Designing a minibinder against a MarR family regulator

How can one small protein suit a surface where greasy side chains lie among charged ones? Burying hydrocarbon is generally favorable, but burying a charge without a partner is costly. That is the problem posed by our target, a MarR family winged helix-turn-helix transcriptional regulator from Faecousia, whose sequence here may be a single domain. All structures and binding effects below are predictions from computer-built interfaces, not measurements.

The target sequence is: MQQMEQPIGGVVKCLSNQIRRHLDAAASEAGLVELTGTQGMILHYLLRNEGRCLTQRDVEQRFQLRGATLSRLFQRMEAAGLLERRAVSHDQRCKQLLPTDKARAMHVQFVSCLDETDHLLRQGISPEDEAVFRAVCLKMLDNLLQRDHENDPAAR

The starting binder, with 68 residues and three helices, is: SRRLRRRLLRGARESFREVLREEYGPGIDFESANDAELLEYAEELARSKDPDVRASARVVAYYIAFFN

The two are predicted to dock like this:
């Protein structure tokens, strides 16, 4: 096995980049290429809250996005068959946002890609080695946060 | 854009904090939790018996990891 003689930060960045490339390839193979990260997060929010009558204003408030930005996004999602908008009974300007069955299926596949990638990363790694890895990562984070705390005038 | 990415991530964090409040109750201040702490909770909830809770944990971990 080739030893990584790079700085620790480079090792972490390399692993992160490879995980991202794997997820992108897995999502593409599953037919998810048209689902942007933005659309994916909003879709997740809508699917989690299907029992509620969510409108554009709810999404604006949750994500602090401007109405014009969301209007264009919703138009694209409707055109892709991911979203329907349905008038609430007394106010035609107030439209309920409804994910479609296509959107639900794509979201399930996306979560499956995330879960399968996590399982793949853990292959051949003992629970003991995983615990050591997590402890080392936390220590590195603590080292960075302690340095920022000492350099922050407000913290002194 | 960077501003859009940051706003999406804020919403993702808040959505996950709602899950945490439902699962652990109101006695814990999840509003002040940083991303490392949120990821630790996500790891725990990835083993939940509730598939919607597991999905939420996977999704927030993805966005924290790749949208910062």
């Amino acid at each position: 096995m080739q030893q990584m003689e790079q700085p620790i930060g480079g090792v972490v960045k390399c692993l992160s980049n490879q995980i991202r490339r794997h997820l992108d390839a897995a999502a593409s193979e599953a037919g998810l290429v048209e689902l942007t990260g933005t659309q994916g997060m909003i879709l997740h929010y809508l699917l989690r809250n299907e029992g509620r009558c969510l409108t554009q204003r709810d999404v604006e408030q949750r994500f602090q996005l401007r109405g014009a930005t969301l209007s264009r996004l919703f138009q694209r999602m409707e055109a892709a068959g991911l979203l329907e908008r349905r008038a609430v009974s007394h106010d035609q300007r107030c439209k309920q946002l409804l994910p479609t069955d296509k959107a639900r299926a794509m979201h399930v596949q996306f979560v499956s890609c995330l879960d399968e990638t996590d399982h793949l990363l853990r292959q051949g790694i003992s629970p003991e080695d995983e615990a050591v890895f997590r402890a080392v990562c936390l220590k590195m984070l603590d080292n960075l946060l302690q340095r920022d705390h000492e350099n922050d005038p407000a913290a002194r | 854009s960077r501003r859009l990415r940051r706003r999406l991530l804020r919403g993702a964090r808040e959505s996950f904090r709602e899950v945490l409040r439902e699962e652990y109750g109101p006695g814990i201040d999840f509003e002040s939790a940083n991303d490392a702490e949120l990821l630790e909770y996500a790891e725990e909830l990835a083993r939940s018996k509730d598939p919607d809770v597991r999905a939420s944990a996977r999704v927030v971990a993805y966005y924290i990891a790749f949208f910062n």

Every edit is to the binder, and each round is compared with the best design so far.

What happens when E40I and R58M trade two charges for hydrophobic side chains? The pair is predicted to weaken binding greatly. Binder E40, in helix 2, only grazes target L138, but R58, in helix 3, lies against target L114 and forms salt bridges with D115 and D118. The variant cannot be placed reliably. Losing those bridges is a plausible cause, though the edits are not separated.

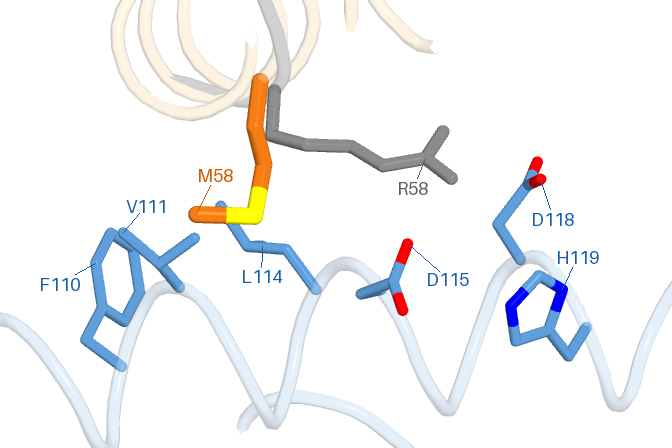
R58M is overlaid on the earlier pose near target L114, D115 and D118, with the old side chain gray, the new one orange and target residues blue. Here and below, any dashes link polar atoms that lie close in one sampled model; a bond that most other predictions lack is treated as absent in the text.

How do F66D and F67M fare at the end of helix 3? They bring a large predicted loss. Binder F66 rests on target I19, R20 and L23, and F67, in the loop beyond, on G37. No dependable binding mode emerges. Aspartate might pair with R20, but it would probably make a poor cover for the greasy residues alongside.

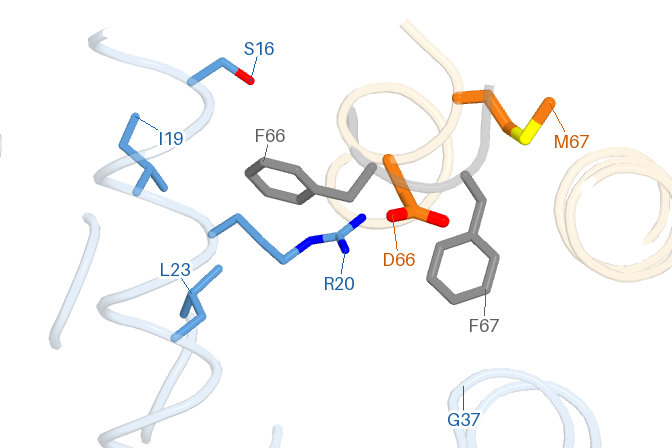
F66D and F67M are overlaid on the earlier pose by target I19, R20, L23 and G37.

What about A36V with F66A? This is predicted to be very harmful. Binder A36, in helix 2, has only a glancing contact with target L141, while alanine at 66 gives up the ring that covers target I19 and L23. The new arrangement is uncertain, but the missing ring is the likelier culprit.

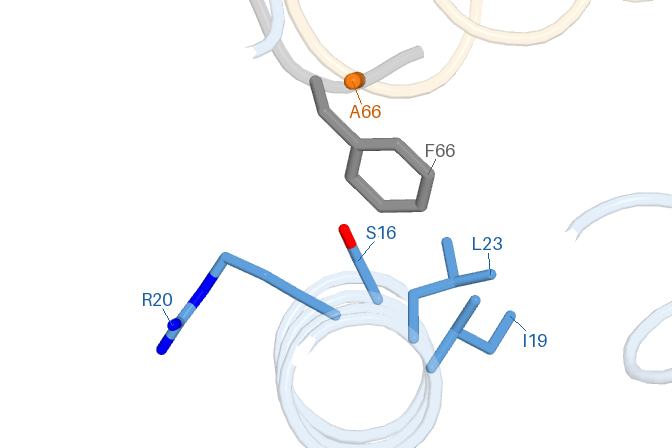
F66A is shown with target S16, I19, R20 and L23.

The next round combines L8Y with E43R, so which way does it go? It comes out far behind in the prediction. Binder L8, in helix 1, nestles against target T38 and F63. Binder E43, in helix 2, sits near target E130 but bridges to R122 and R134. With no trustworthy model of the variant, we can only suspect that arginine repels those arginines, or that tyrosine's hydroxyl is awkward to bury.

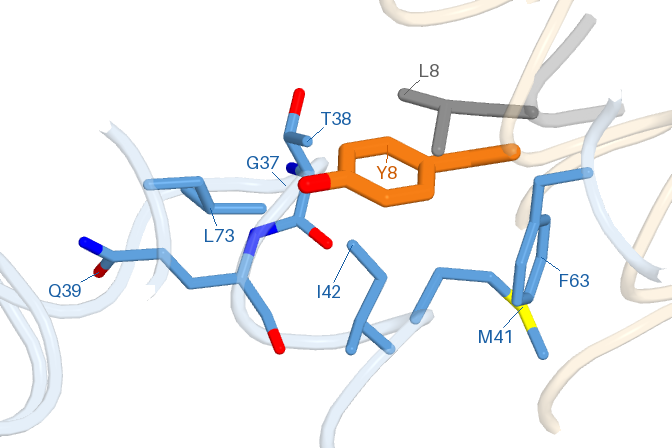
L8Y is overlaid on the earlier pose among target T38, M41, I42 and F63.

What does E18L do alone? It is predicted to be severely damaging. Binder E18, in helix 1, forms a salt bridge with target R62, which leucine cannot do, and the variant finds no convincing position on the target. Because this edit stands alone, it is good evidence that the glutamate matters, probably through its charge.

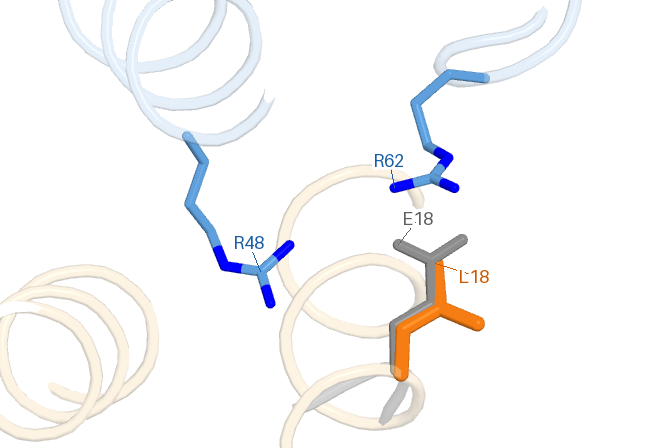
E18L is overlaid on the earlier pose beside target R48 and R62.

And R5Y, also alone? It is predicted to weaken binding. Binder R5, in helix 1, lies near the like charge of target R20, so removing its charge might seem a relief. Yet the binder's placement becomes uncertain, and the contacts do not explain why.

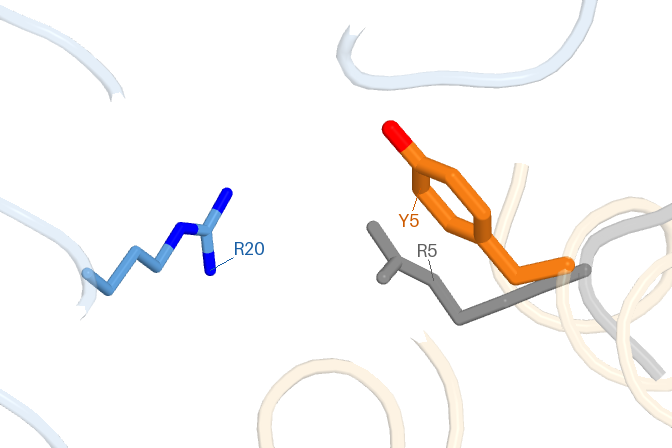
R5Y is shown near target R20.

What follows from D52E, which lengthens an acid in helix 3 by one carbon? The result is a large predicted gain. Binder D52 has no lasting target contact, whereas E52 just reaches target R48. Elsewhere, binder Y62 now leans on target T36 and hydrogen-bonds to its backbone. So light a touch on R48 hardly explains the gain, and the edit may act by adjusting how the helix sits. D52E is carried forward.

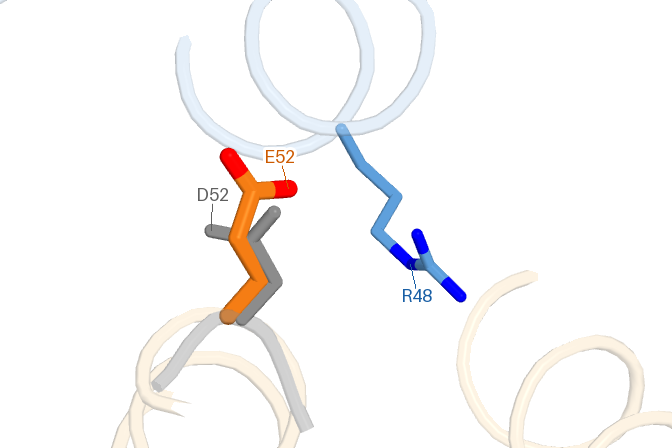
D52E is shown with target R48.

How does helix 1 take R5T together with L8F? The pair is predicted to be very damaging. Binder R5 now has no persistent partner, while L8 occupies a largely hydrophobic pocket of target T38, M41, I42, F63 and L65. The variant's position is unresolved. Either edit could be responsible, although the earlier loss with R5Y casts suspicion on position 5.

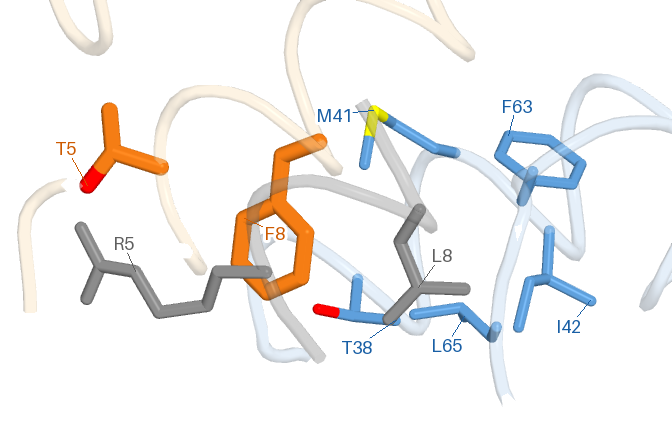
L8F and R5T are shown with target T38, M41, I42, F63 and L65.

What about the conservative pair E14Q and E43D? It falls far behind in the prediction. Binder E14, in helix 1, lies against target R62, and E43 bridges to target R122 and R134. The model cannot settle on a complex. Glutamine removes a charge near an arginine and aspartate shortens an acid's reach, so either might loosen the fit.

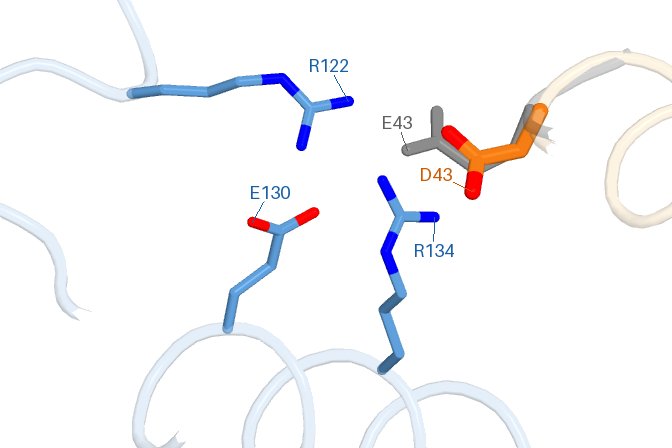
E43D is overlaid on the earlier pose near target R122, E130 and R134.

Where do S15T and R58N lead? They are predicted to weaken binding sharply. Binder S15, in helix 1, hydrogen-bonds to target R62, while R58 stretches along target V111 and L114 and pairs with D115 and D118. No reliable arrangement is found. Threonine keeps a hydroxyl, but asparagine has neither arginine's length nor its charge, making it the more obvious suspect.

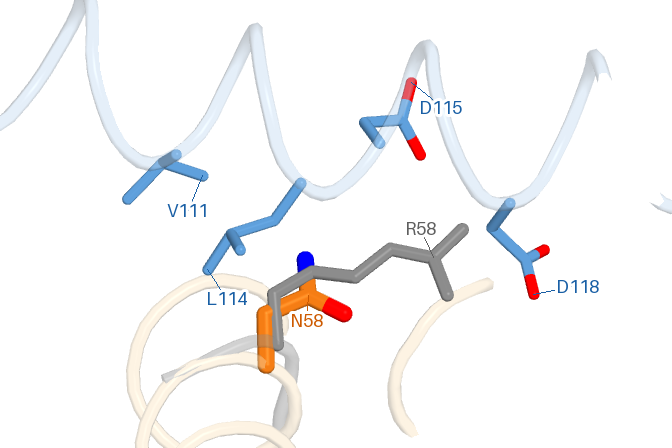
R58N is overlaid on the earlier pose by target V111, L114, D115 and D118.

How does helix 3 respond to R58Y with V59I? Here the predicted loss is large. Binder V59 rests against target H44, where isoleucine would add bulk, and tyrosine at 58 cannot form salt bridges with target D115 and D118. The placement is again doubtful. All three replacements of R58 remove its charge and lose, a suggestive pattern, although each comes with a second edit.

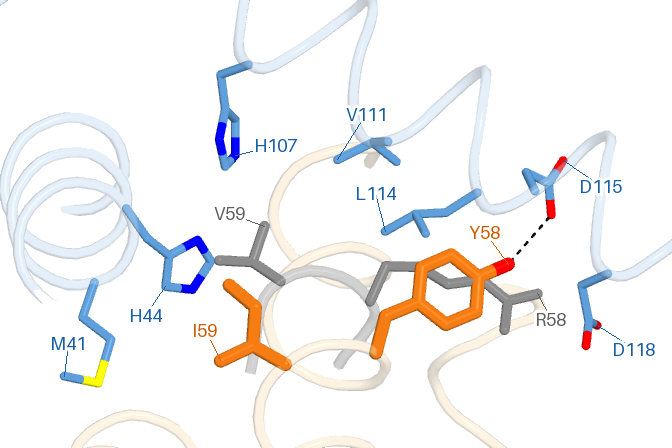
R58Y and V59I are shown with target H44, V111, L114, D115 and D118.

What if A12Q accompanies E18L? The combination is predicted to be highly harmful. Binder A12, in helix 1, sits against target M41, and E18 supplies its bridge to target R62. The variant has no well-defined place on the target. Since E18L already loses alone, we learn little about glutamine at 12, except that it offers no rescue.

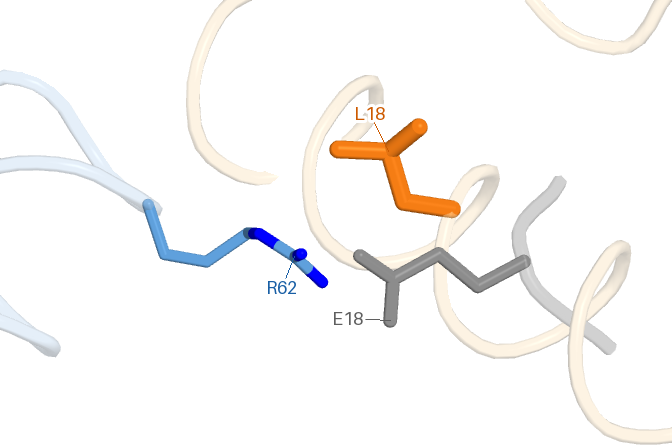
E18L is overlaid on the earlier pose next to target R62.

What comes of L4Y and Y62H? They finish far behind in the prediction. Binder L4, in helix 1, touches target L65. Binder Y62, in helix 3, spreads over target L23, T36, F110 and L114 and hydrogen-bonds to the T36 backbone. The new complex is too uncertain to read, but smaller, more polar histidine would probably cover that patch less well.

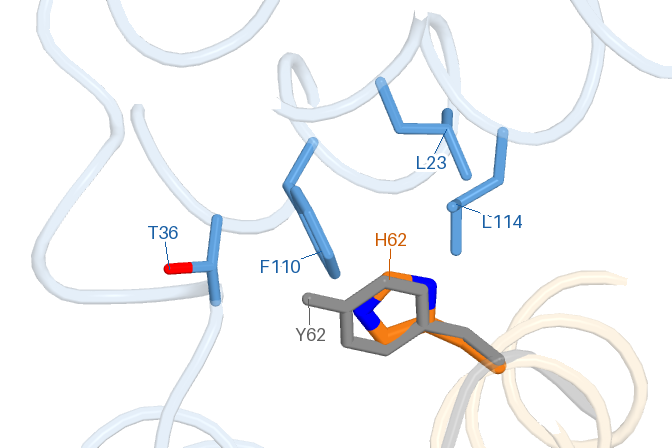
Y62H is overlaid on the earlier pose among target L23, T36, F110 and L114.

And S15D with I28K? This pair is predicted to strengthen binding. Binder S15 hydrogen-bonds to target R62, whereas D15 lies against target Y45 and R48 and forms a salt bridge with R48. Loop position 28 has no regular target contact before or after, and binder R10 loses its hydrogen bond to target Q64. An extra acid among arginines is the natural explanation, though it is not isolated. Both edits are kept.

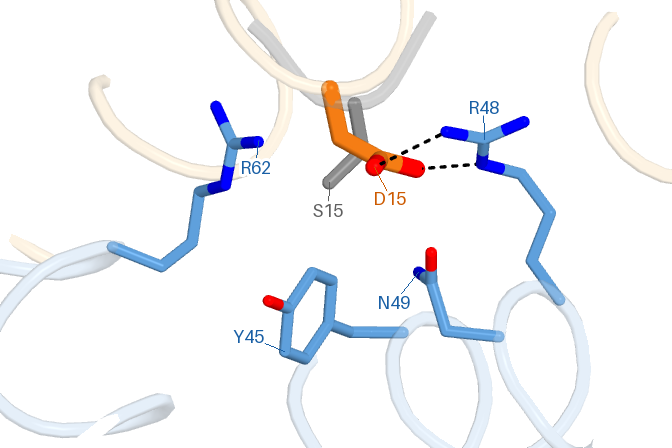
S15D is shown with target Y45, R48, N49 and R62.

What is the effect of enlarging two helix 3 residues through S56Q and Y63W? It is predicted to be strongly harmful. Binder S56 only brushes target H44 and R48, while Y63 lies on target M41 and hydrogen-bonds to the backbone of L35 and M41. The variant cannot be positioned with confidence. Tryptophan lacks tyrosine's hydroxyl, and either larger side chain might crowd the interface.

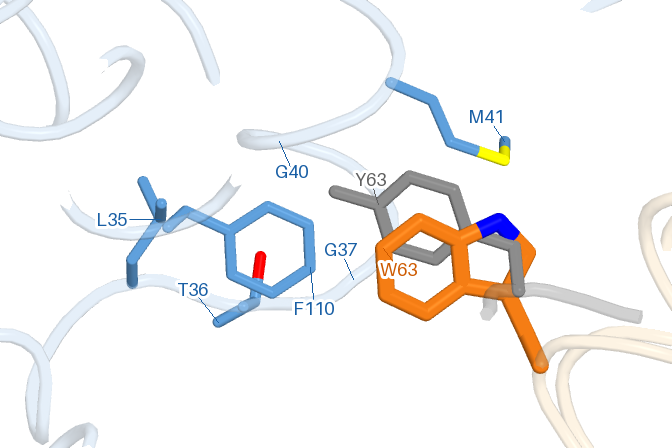
Y63W is shown with target L35, T36, G37, G40 and M41.

How do R7Y and N34L perform? They give a large predicted loss. Binder R7, in helix 1, hydrogen-bonds to the backbone of target Q64 and rests along L65, while loop residue N34 skims target L145. No credible binding mode remains. Tyrosine may be unable to reproduce arginine's backbone contact, but N34L could also contribute.

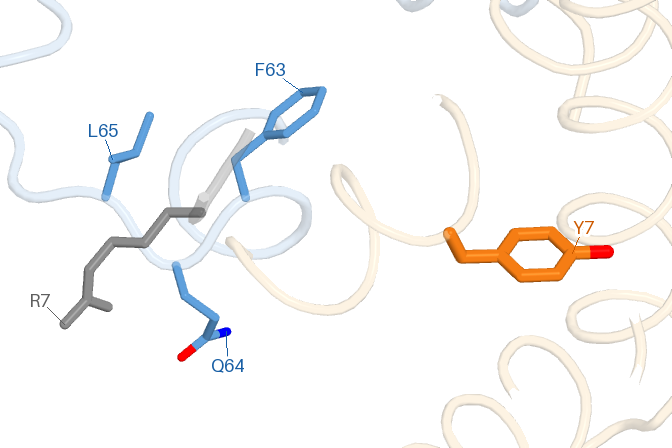
R7Y is overlaid on the earlier pose beside target F63, Q64 and L65.

What does R7L do by itself? It is predicted to weaken binding considerably. The binder shifts, and L7 meets target L141 and L145 instead of Q64 and L65. Binder L8 loses target M41, D15 loses Y45, and E40 loses L138. This suggests that R7 helps hold helix 1 in place, and that a new greasy contact need not repay what is given up.

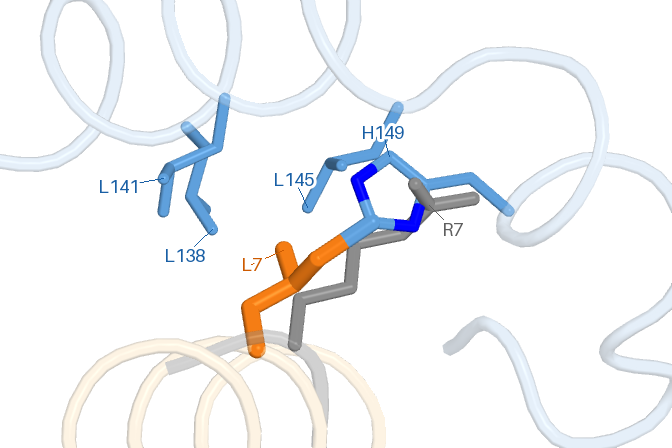
R7L is shown near target L138, L141 and L145, with the old binder laid onto the new pose.

What happens when L8F is paired with N34Q? The pair comes out ahead in the prediction. Binder F8 keeps leucine's contacts with target T38, M41, I42, F63 and L65 and also reaches L73, while Q34 gives up the faint touch on target L145. Binder D15 gains a salt bridge to target R62, and S56 a hydrogen bond to H44. Binder L4 leaves target L65, and Y62 loses its hydrogen bond to T36. Fuller filling of the pocket is a plausible, unisolated cause, and it points to R5T as the trouble in the earlier pairing. Both edits are carried forward.

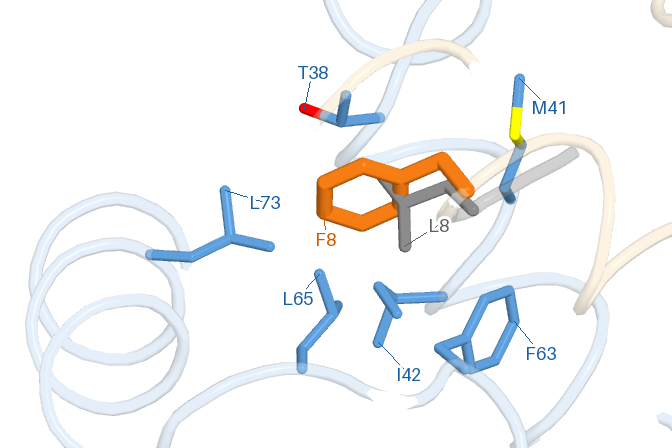
L8F is shown among target T38, M41, I42, F63, L65 and L73.

How does A36V fare alongside F66H? The pair is predicted to be very damaging. Binder F66 covers target I19, R20 and L23, and its backbone hydrogen-bonds to R20, but H66 only grazes R20 and L23. Binder V36 loses alanine's slight contact with target L141. Elsewhere, binder D15 parts from target Y45, S56 from H44, and Y63 from G40. Every replacement of F66 loses, which suggests a need for a large nonpolar ring, though none is tested alone.

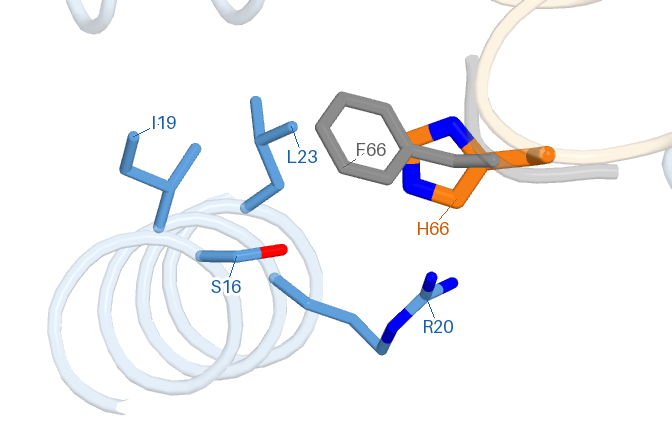
F66H is shown with target S16, I19, R20 and L23.

The best design overall carries L8F, S15D, I28K, N34Q and D52E. It comes out far ahead of the start in the prediction, and its interface is modelled with confidence.

Its sequence is: SRRLRRRFLRGAREDFREVLREEYGPGKDFESAQDAELLEYAEELARSKDPEVRASARVVAYYIAFFN

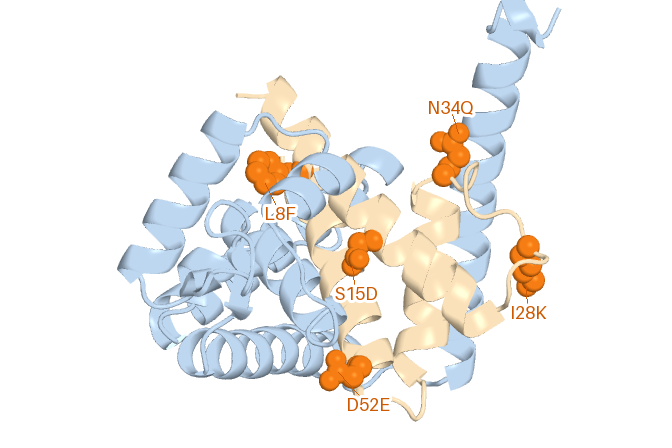
The whole final complex is shown with the target pale blue, the binder pale orange and the side chains that differ from the start as orange spheres.

So what does this target want from a binder? The predictions favor aromatic side chains on its hydrophobic patches: binder F8 in the pocket around target M41, I42, F63 and L73, Y62 over target L23, F110 and L114, and F66 over target I19 and L23. Binder Y63 adds hydrogen bonds to the target backbone at L35 and M41.

Around these, the predictions favor matched charges. Binder D15, E18 and E22 face the target's arginine cluster of R48, R52 and R62, binder E43 pairs with target R122 and R134, and binder R58 meets target D115 and D118. They also favor arginine at binder position 7, bonded to the backbone of target Q64, and glutamate over aspartate at position 52. The evidence is most direct for binder positions 7, 18 and 52, each edited alone.

The predictions argue against trading paired charges for hydrophobic groups, putting small or polar residues at binder positions 62 and 66, and replacing binder R5 merely because it seems to contribute little at the interface.